# Reshaping a minibinder's interface with a DUF1488 protein

The target was a DUF1488 domain-containing protein from the Rhizobium/Agrobacterium group, and the binder was a helical minibinder of 90 residues.

Target sequence: MTVSFPNAARSYDETKQRIRFLGHDGMFEVKFFLNIEALGLDRPVRDLSEADYLKAFDAMRAKILKVAERLYKSRGGNAVNLESSDF

Starting binder sequence: HNESPEEREERRERENKILLWNLKYRKKEAEKQLEKGGAGFTIERLESGLDAHRKFLAALEASGKATPEVIKVLKEVIVLIEKIIAVKKQ

Predicted complex (target, then binder):
């Protein structure tokens, strides 16, 4: 079973301080949530905007998707959380 | 802060386009899985996914905000999942 990421869309959830993105295992959607601390930004949270987080996500996308695939293979399920410790 | 009516409509249009794209992708994947007789998935996984798609369809129809194209493709995905389950149970 493998997950693919054919759509690059992602969204920031300010309440939960994470970025949501989607993958597909065949015809089934798999939700991924990246805690923003995994982006490794050094600035104080009050100085960071949604645009900053999404820009950081896009810059790190290849690594994020590789980790997401690895975690999906080991954990399964329809929702996978990525934390800074996974990097 | 307050999104203008125009900005809200533009965001909704973008969200619908993304949803339609993802549903068309799922349709293609379901067609491939049907050709393989559902070998990649258990009946339990397929039935769980079918239930989730049916609930999503009901929510979209209740909201009245989904485009006819989104509704059409979602129904096609549901039919494909039903067919895959039927093939696996024979």
């Amino acid at each position: 079973m493998t997950v693919s990421f054919p759509n690059a869309a992602r969204s920031y959830d300010e309440t939960k301080q994470r970025i949501r993105f989607l993958g597909h295992d065949g015809m089934f959607e798999v939700k991924f949530f990246l805690n923003i601390e995994a982006l490794g930004l050094d600035r104080p949270v009050r100085d960071l905007s949604e645009a900053d987080y999404l820009k950081a996500f896009d810059a790190m996308r290849a690594k994020i998707l590789k980790v997401a695939e690895r975690l999906y293979k080991s954990r399964g399920g329809n929702a996978v959380n990525l934390e800074s410790s996974d990097f | 802060h307050n999104e203008s009516p125009e900005e809200r409509e533009e965001r909704r249009e973008r969200e619908n386009k993304i949803l339609l794209w993802n549903l068309k992708y799922r349709k293609k994947e379901a067609e491939k899985q049907l050709e393989k007789g559902g070998a990649g998935f258990t009946i339990e996984r397929l039935e769980s996914g079918l239930d989730a798609h049916r609930k999503f369809l009901a929510a979209l129809e209740a909201s009245g905000k989904a485009t006819p194209e989104v509704i059409k493709v979602l129904k096609e995905v549901i039919v494909l999942i039903e067919k895959i389950i039927a093939v696996k149970k024979q």

The site had two parts: a loop near the target's N-terminus, carrying S4, P6, N7 and A9, and the stretch from H24 to E29, where two strands are joined by a turn at G26 and M27. In this stretch, the hydrophobic M27 and F28 lie between the acidic D25 and E29.

In the starting binder, I18, W21 and Y25 of helix 1 covered the N-terminal loop, and the same helix ran past target H24 to M27. Binder F41, in a loop, joined side chains from helices 2 and 3 around target M27 and F28. All structures and effects on binding described here were computed, not measured.

## Trial 1: I18L and F41H

Replacing two binder residues, I18L in helix 1 and F41H in the following loop, increased predicted affinity. L18 rested on target A9, as isoleucine had. H41 kept the phenylalanine's contacts with target D25 and F28, left M27, and added a hydrogen bond to the D25 backbone, which a phenyl ring cannot supply.

Elsewhere, binder N22 gained a hydrogen bond to target H24, and binder L46 and I81 closed on M27 as Q33 drew away. Neither replacement could be credited alone, and both were carried forward.

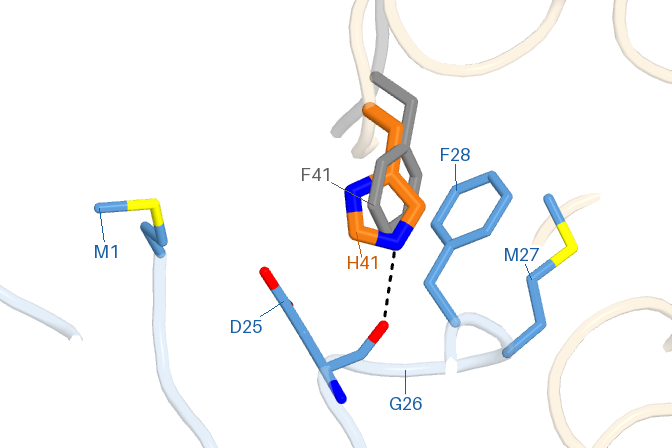
F41H is shown with the old side chain in gray, the new one in orange, and target residues including D25, M27 and F28 in blue. Here and below, any dashes link polar atoms that lie close in one sampled model; the text counts only contacts that most of the models share.

## Trial 2: L46I and I81V

With L46I in helix 2 and I81V in helix 3, predicted affinity stayed about level with the best design so far, and the pair was not kept. Both new side chains still touched target M27, although position 46 lost F28 and binder H41 lost its hydrogen bond to the target backbone. This hydrophobic patch seemed to tolerate modest changes of shape.

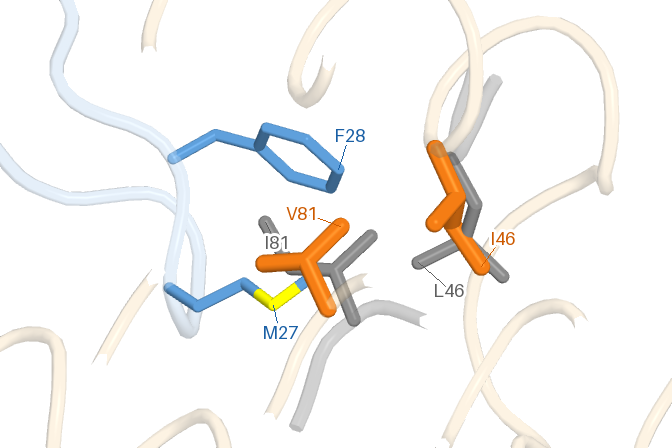
L46I and I81V are shown beside target M27 and F28.

## Trial 3: R26Y and Q33R

The helix 1 replacements R26Y and Q33R left predicted affinity essentially unchanged and were set aside. Tyrosine gave up the arginine's salt bridge to target E29, but hydrogen-bonded to H24 and lay against H24, M27, F28 and E29. Binder R33 settled on target M27, which glutamine had only grazed. Binder H53 gained a hydrogen bond to the M27 backbone while N22 and H41 lost theirs to the target, so gains and losses may have cancelled.

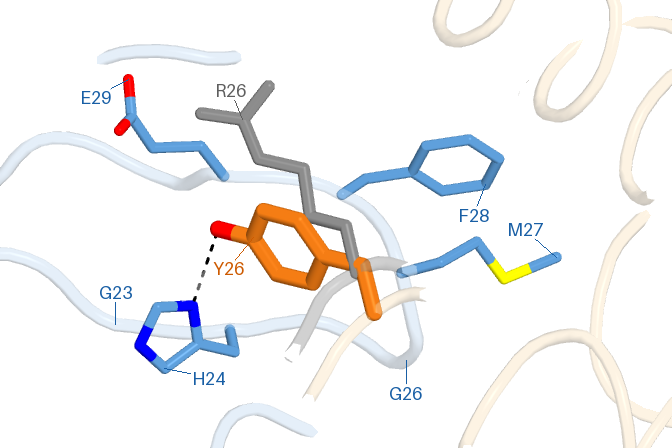
R26Y is shown among target H24, M27, F28 and E29.

## Trial 4: E29R and I81V

Combining E29R in helix 1 with I81V in helix 3 decreased predicted affinity. The binder took a different pose, in which R29 only brushed target M27 and F28, whereas glutamate had rested on G26 and M27. Binder position 81 shifted from M27 to F28. Since I81V had been tolerated in trial 2, the charge reversal was the likelier cause, though it was not tested alone.

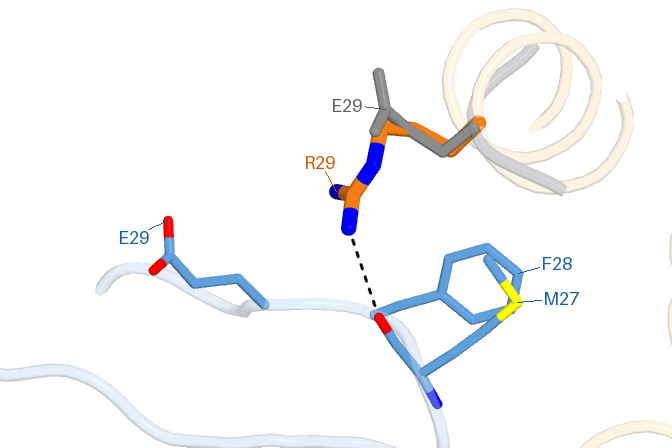
Binder E29R is shown near target M27, F28 and E29, with the old binder laid onto the new pose.

## Trial 5: R45K

R45K, in helix 2, made little difference to predicted affinity, so arginine stayed. In the best design so far, R45 formed a salt bridge with target D25, hydrogen-bonded to Y72 and lay against F28. Lysine retained only the F28 contact. The polar links therefore appeared to add little, as often happens where water competes for the same groups.

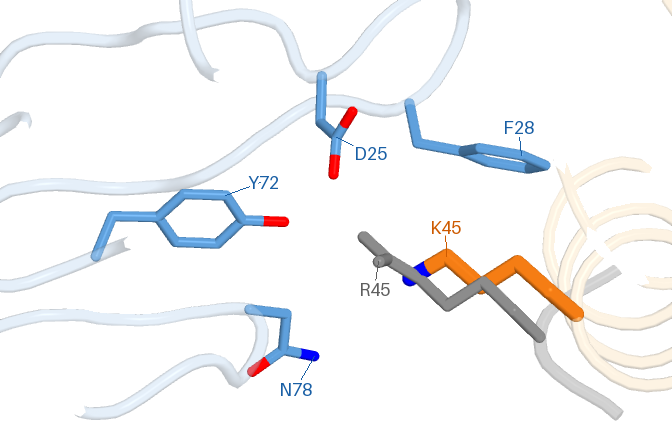
R45K is shown with target D25, F28, Y72 and N78.

## Trial 6: Y25W

The variant with Y25W in helix 1 was expected to be a weaker binder. Tryptophan contacted target P6 and H24, just as tyrosine had, but other contacts suffered. Binder N22 no longer packed against H24, nor binder R26 against target E29, and H41 lost its hydrogen bond to the D25 backbone. The larger ring may have nudged the binder out of its close fit.

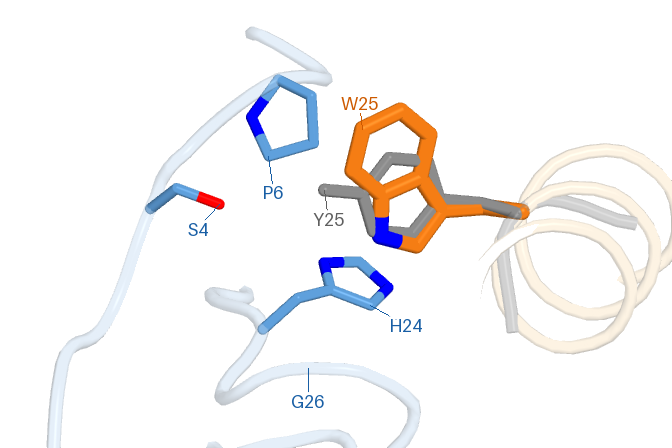
Y25W is shown against target S4, P6, H24 and G26.

## Trial 7: Y25H

Y25H put a smaller ring at the same position, and predicted affinity decreased. Histidine still met target H24 but no longer reached P6. Aromatic faces stack well on proline, and together with trial 6 this suggested that tyrosine was a good size to span both parts of the site. Y25 was retained.

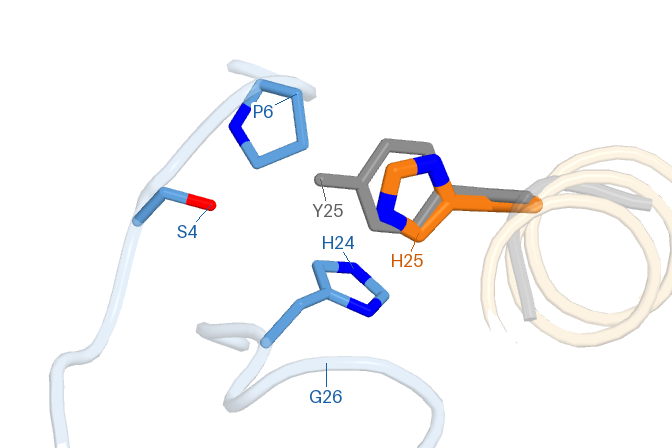
Y25H is shown against target S4, P6, H24 and G26.

## Trial 8: E29G

After the single replacement E29G in the binder's first helix, predicted affinity fell sharply. Glutamate had lain across target G26 and M27, and without it the binder could not be placed reliably. Glycine removes that packing surface and also tends to destabilize helices, so either effect could have contributed.

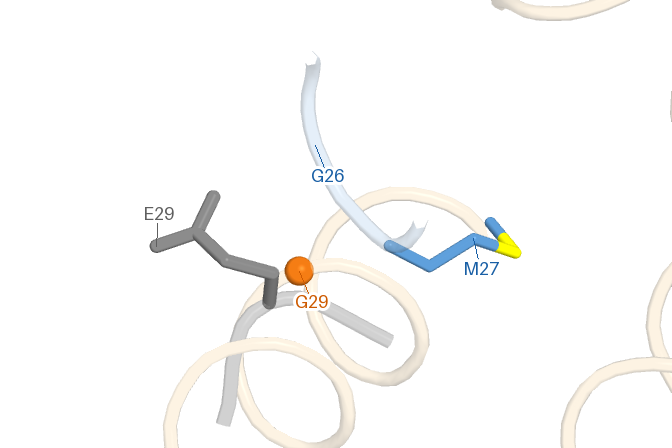
Binder E29G is shown beside target G26 and M27.

## Trial 9: W21A and R45Q

Pairing W21A in helix 1 with R45Q in helix 2 gave what was expected to be a much weaker binder. No dependable pose emerged. Binder W21 had covered target P6 and N7, while R45 had engaged D25, F28 and Y72. Losing the broad tryptophan ring was a plausible cause, given the tolerance at position 45 in trial 5. However, lysine had preserved a positive charge that glutamine lacks, so both replacements remained suspects.

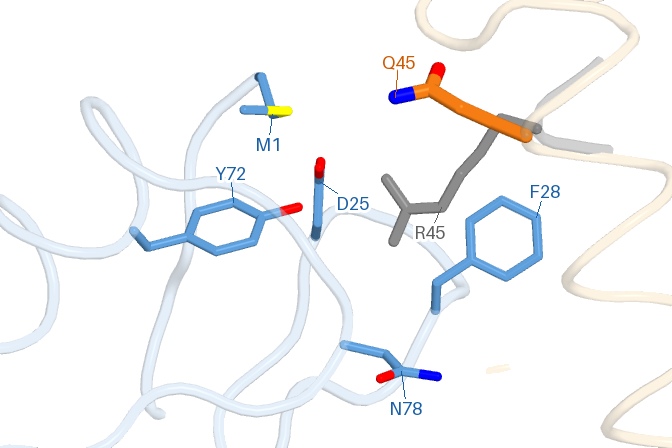
R45Q is shown with target residues including D25, F28 and Y72.

## Trial 10: A30E and A62K

A30E in helix 1 and A62K in helix 2 together brought a large decrease in predicted affinity, and the binding arrangement became uncertain. Binder A30 had sat directly against target M27, whereas A62 had no consistent contact with the target. A longer, charged side chain may have fitted poorly against the methionine, although an indirect effect of A62K could not be excluded.

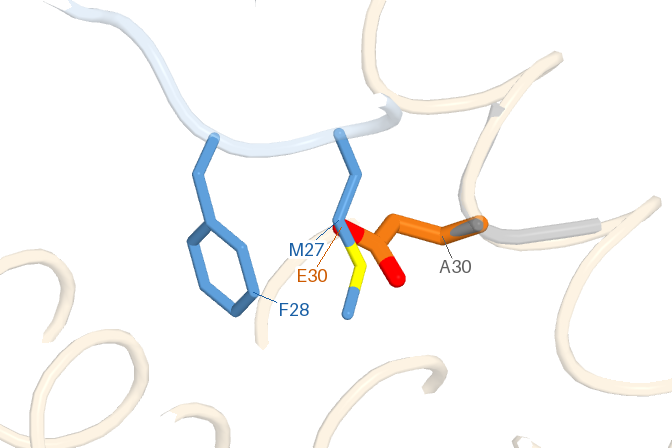
A30E is shown near target M27 and F28, with the variant laid onto the earlier design's pose.

## Trial 11: Y25K and H41N

When Y25K in helix 1 was combined with H41N in the loop, predicted affinity decreased. The binder sat differently: K25 had left target P6 and H24 and only skimmed N78, while N41 touched M27 in place of D25 and F28. Each replacement removed a ring from the interface, which may have loosened the original pose, but their effects could not be separated.

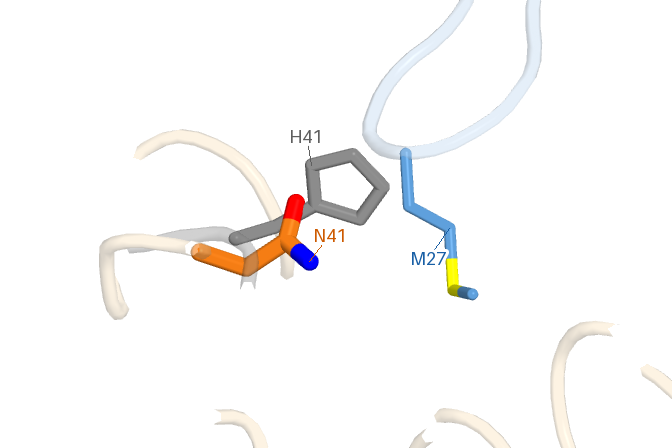
H41N is shown beside target M27, with the old binder laid onto the new pose.

## Trial 12: A30V

A30V, a small enlargement in helix 1, lowered predicted affinity. Valine still touched target M27, and some contacts appeared, including a hydrogen bond from binder Q33 to the M27 backbone. Farther along the helix, however, L18, N22 and R26 lost their packing against target A9, H24 and E29, respectively. The branched side chain may have acted as a wedge where alanine allowed a close approach.

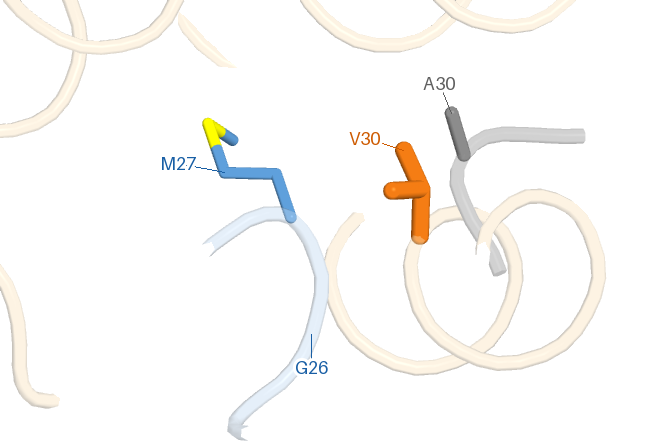
A30V is shown next to target G26 and M27.

## Trial 13: R26K

With R26K in helix 1, the design was expected to be a stronger binder, and it became the best design so far. Arginine had packed against target M27 and formed a salt bridge with target E29. Lysine still touched E29 but exchanged the salt bridge for a hydrogen bond to the M27 backbone, while binder N22 lost its packing against H24. The backbone at this turn appeared to be a useful partner for a hydrogen-bond donor.

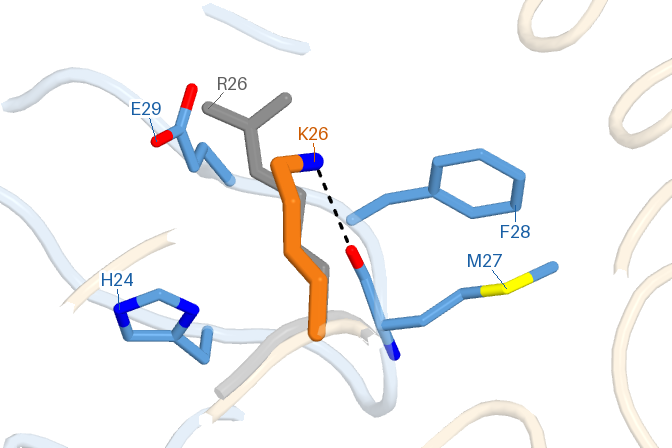
R26K is shown among target H24, M27, F28 and E29.

## Trial 14: K26L and Q33R

K26L and Q33R, both in helix 1, greatly decreased predicted affinity relative to the K26 design. L26 and R33 each touched target M27, but leucine could not hydrogen-bond to its backbone and no longer reached target E29. Binder H41 also lost its bond to the D25 backbone, and H53 its contact with F28. Q33R had been tolerated alongside tyrosine in trial 3, which pointed tentatively to the loss of a polar tip at position 26.

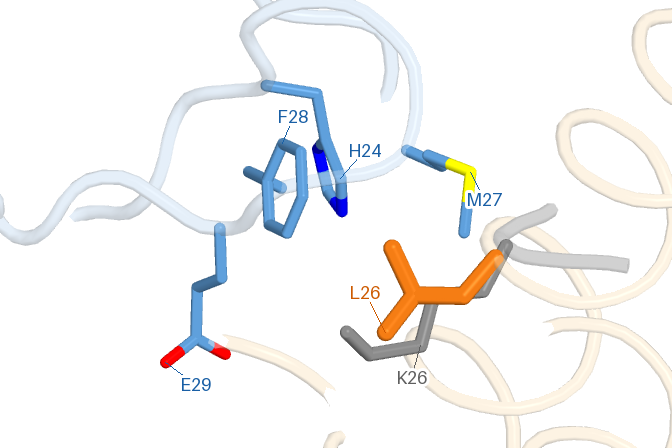
K26L is shown among target H24, M27, F28 and E29.

## Trial 15: Y25D and H53N

The design carrying Y25D in helix 1 and H53N in helix 2 was expected to be a far weaker binder, and it had no well-defined position on the target. Binder Y25 had covered target P6 and H24, and H53 had leaned on F28. Short polar side chains probably could not replace those ring surfaces. This agreed with the earlier losses at position 25, though the share due to H53N was unknown.

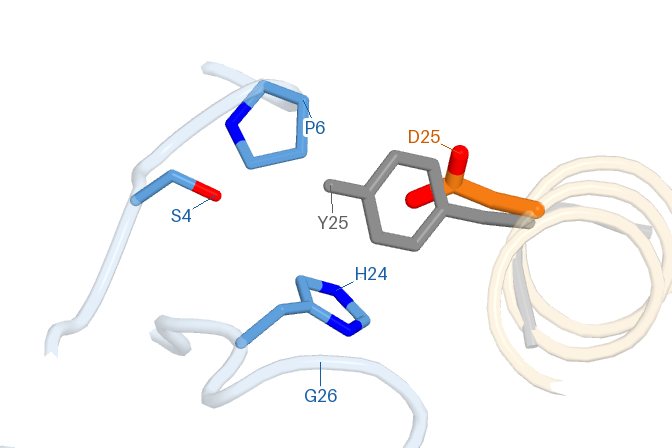
Y25D is shown near target S4, P6, H24 and G26, with the variant laid onto the earlier design's pose.

## Trial 16: K26R and H53Y

K26R returned arginine to helix 1 while H53Y enlarged a ring in helix 2, and predicted affinity increased greatly. Both were carried forward. Y53 kept the contact with target F28 and took over hydrogen bonding to the M27 backbone. R26 regained its salt bridge with target E29 and also lay against H24, M27 and F28. Binder N22 and H41 gained hydrogen bonds to target N7 and D25, respectively, while binder E29 slipped off M27.

This design differed from that of trial 1 only by H53Y, so the advance over that earlier design could be assigned to tyrosine. Its longer reach probably let the binder engage the turn's backbone and target E29 at once.

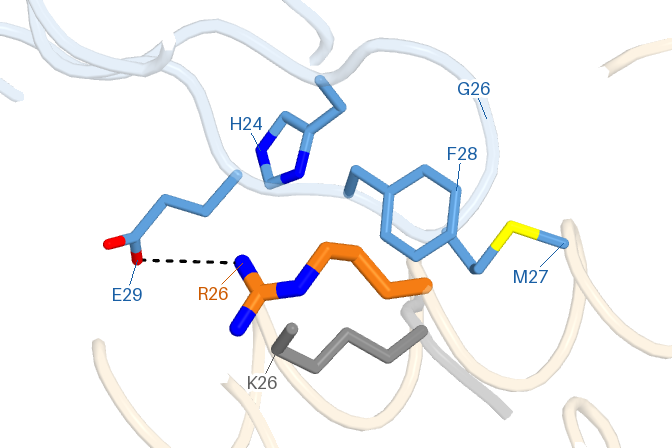
K26R is shown with target H24, G26, M27, F28 and E29.

## Trial 17: A30Q

A30Q in helix 1 caused a steep drop in predicted affinity and was not kept. Alanine had fitted against target M27, but the glutamine variant yielded no trustworthy pose. Because glutamine and valine are both uncharged, size offered the simplest explanation for all the replacements tried here, including glutamate.

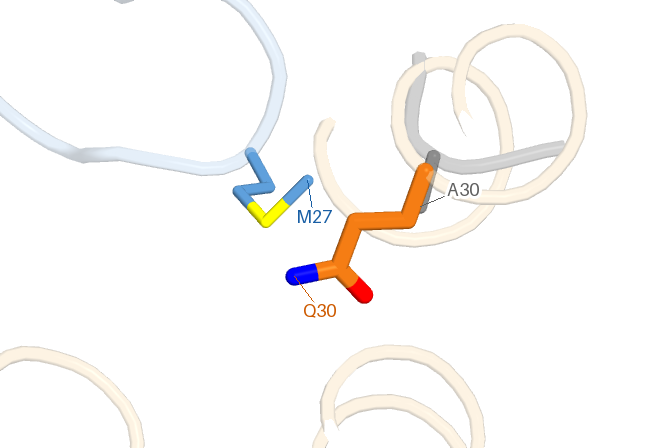
A30Q is shown beside target M27.

## The final design and what the target wants

The best design overall came from trial 16. It differed from the start by I18L, F41H and H53Y, had a confidently modelled interface, and was expected to be a much stronger binder.

Final binder sequence: HNESPEEREERRERENKLLLWNLKYRKKEAEKQLEKGGAGHTIERLESGLDAYRKFLAALEASGKATPEVIKVLKEVIVLIEKIIAVKKQ

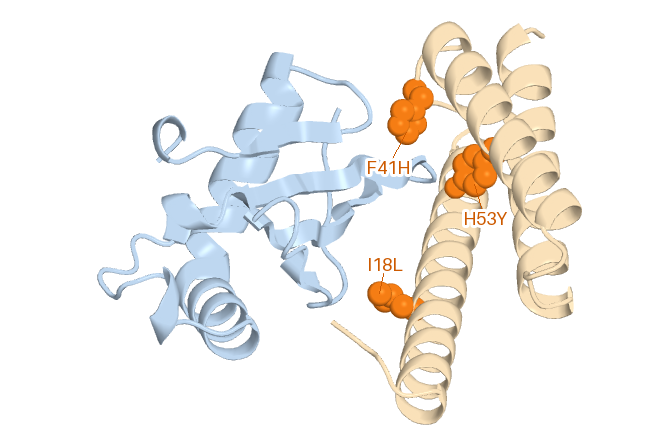
The final complex is shown with the target in pale blue, the binder in pale orange, and the side chains that differ from the start as orange spheres.

The predictions favored a binder that surrounded target M27 and F28 while offering polar partners to the nearby backbone and acids. On the binder, this meant aliphatic side chains at 46 and 81, tyrosine at 53 to reach the M27 backbone, and a long hydrogen-bond donor at 26, with arginine pairing with target E29 in the best combination. Histidine at 41 engaged target D25, although its benefit was never isolated.

Along helix 1, the predictions favored keeping tyrosine at 25 across target P6 and H24, glutamate at 29 against G26, and alanine at 30 against M27. Binder L18, W21 and N22 completed the contact with the N-terminal loop. Positions 45, 46 and 81 accepted conservative replacements without a predicted gain. The changes to avoid were extra bulk at 30, glycine at 29, and a larger or smaller ring at 25. On the less certain evidence of paired replacements, the predictions also disfavored arginine at 29, leucine at 26, and removal of the rings at 21, 25, 41 and 53.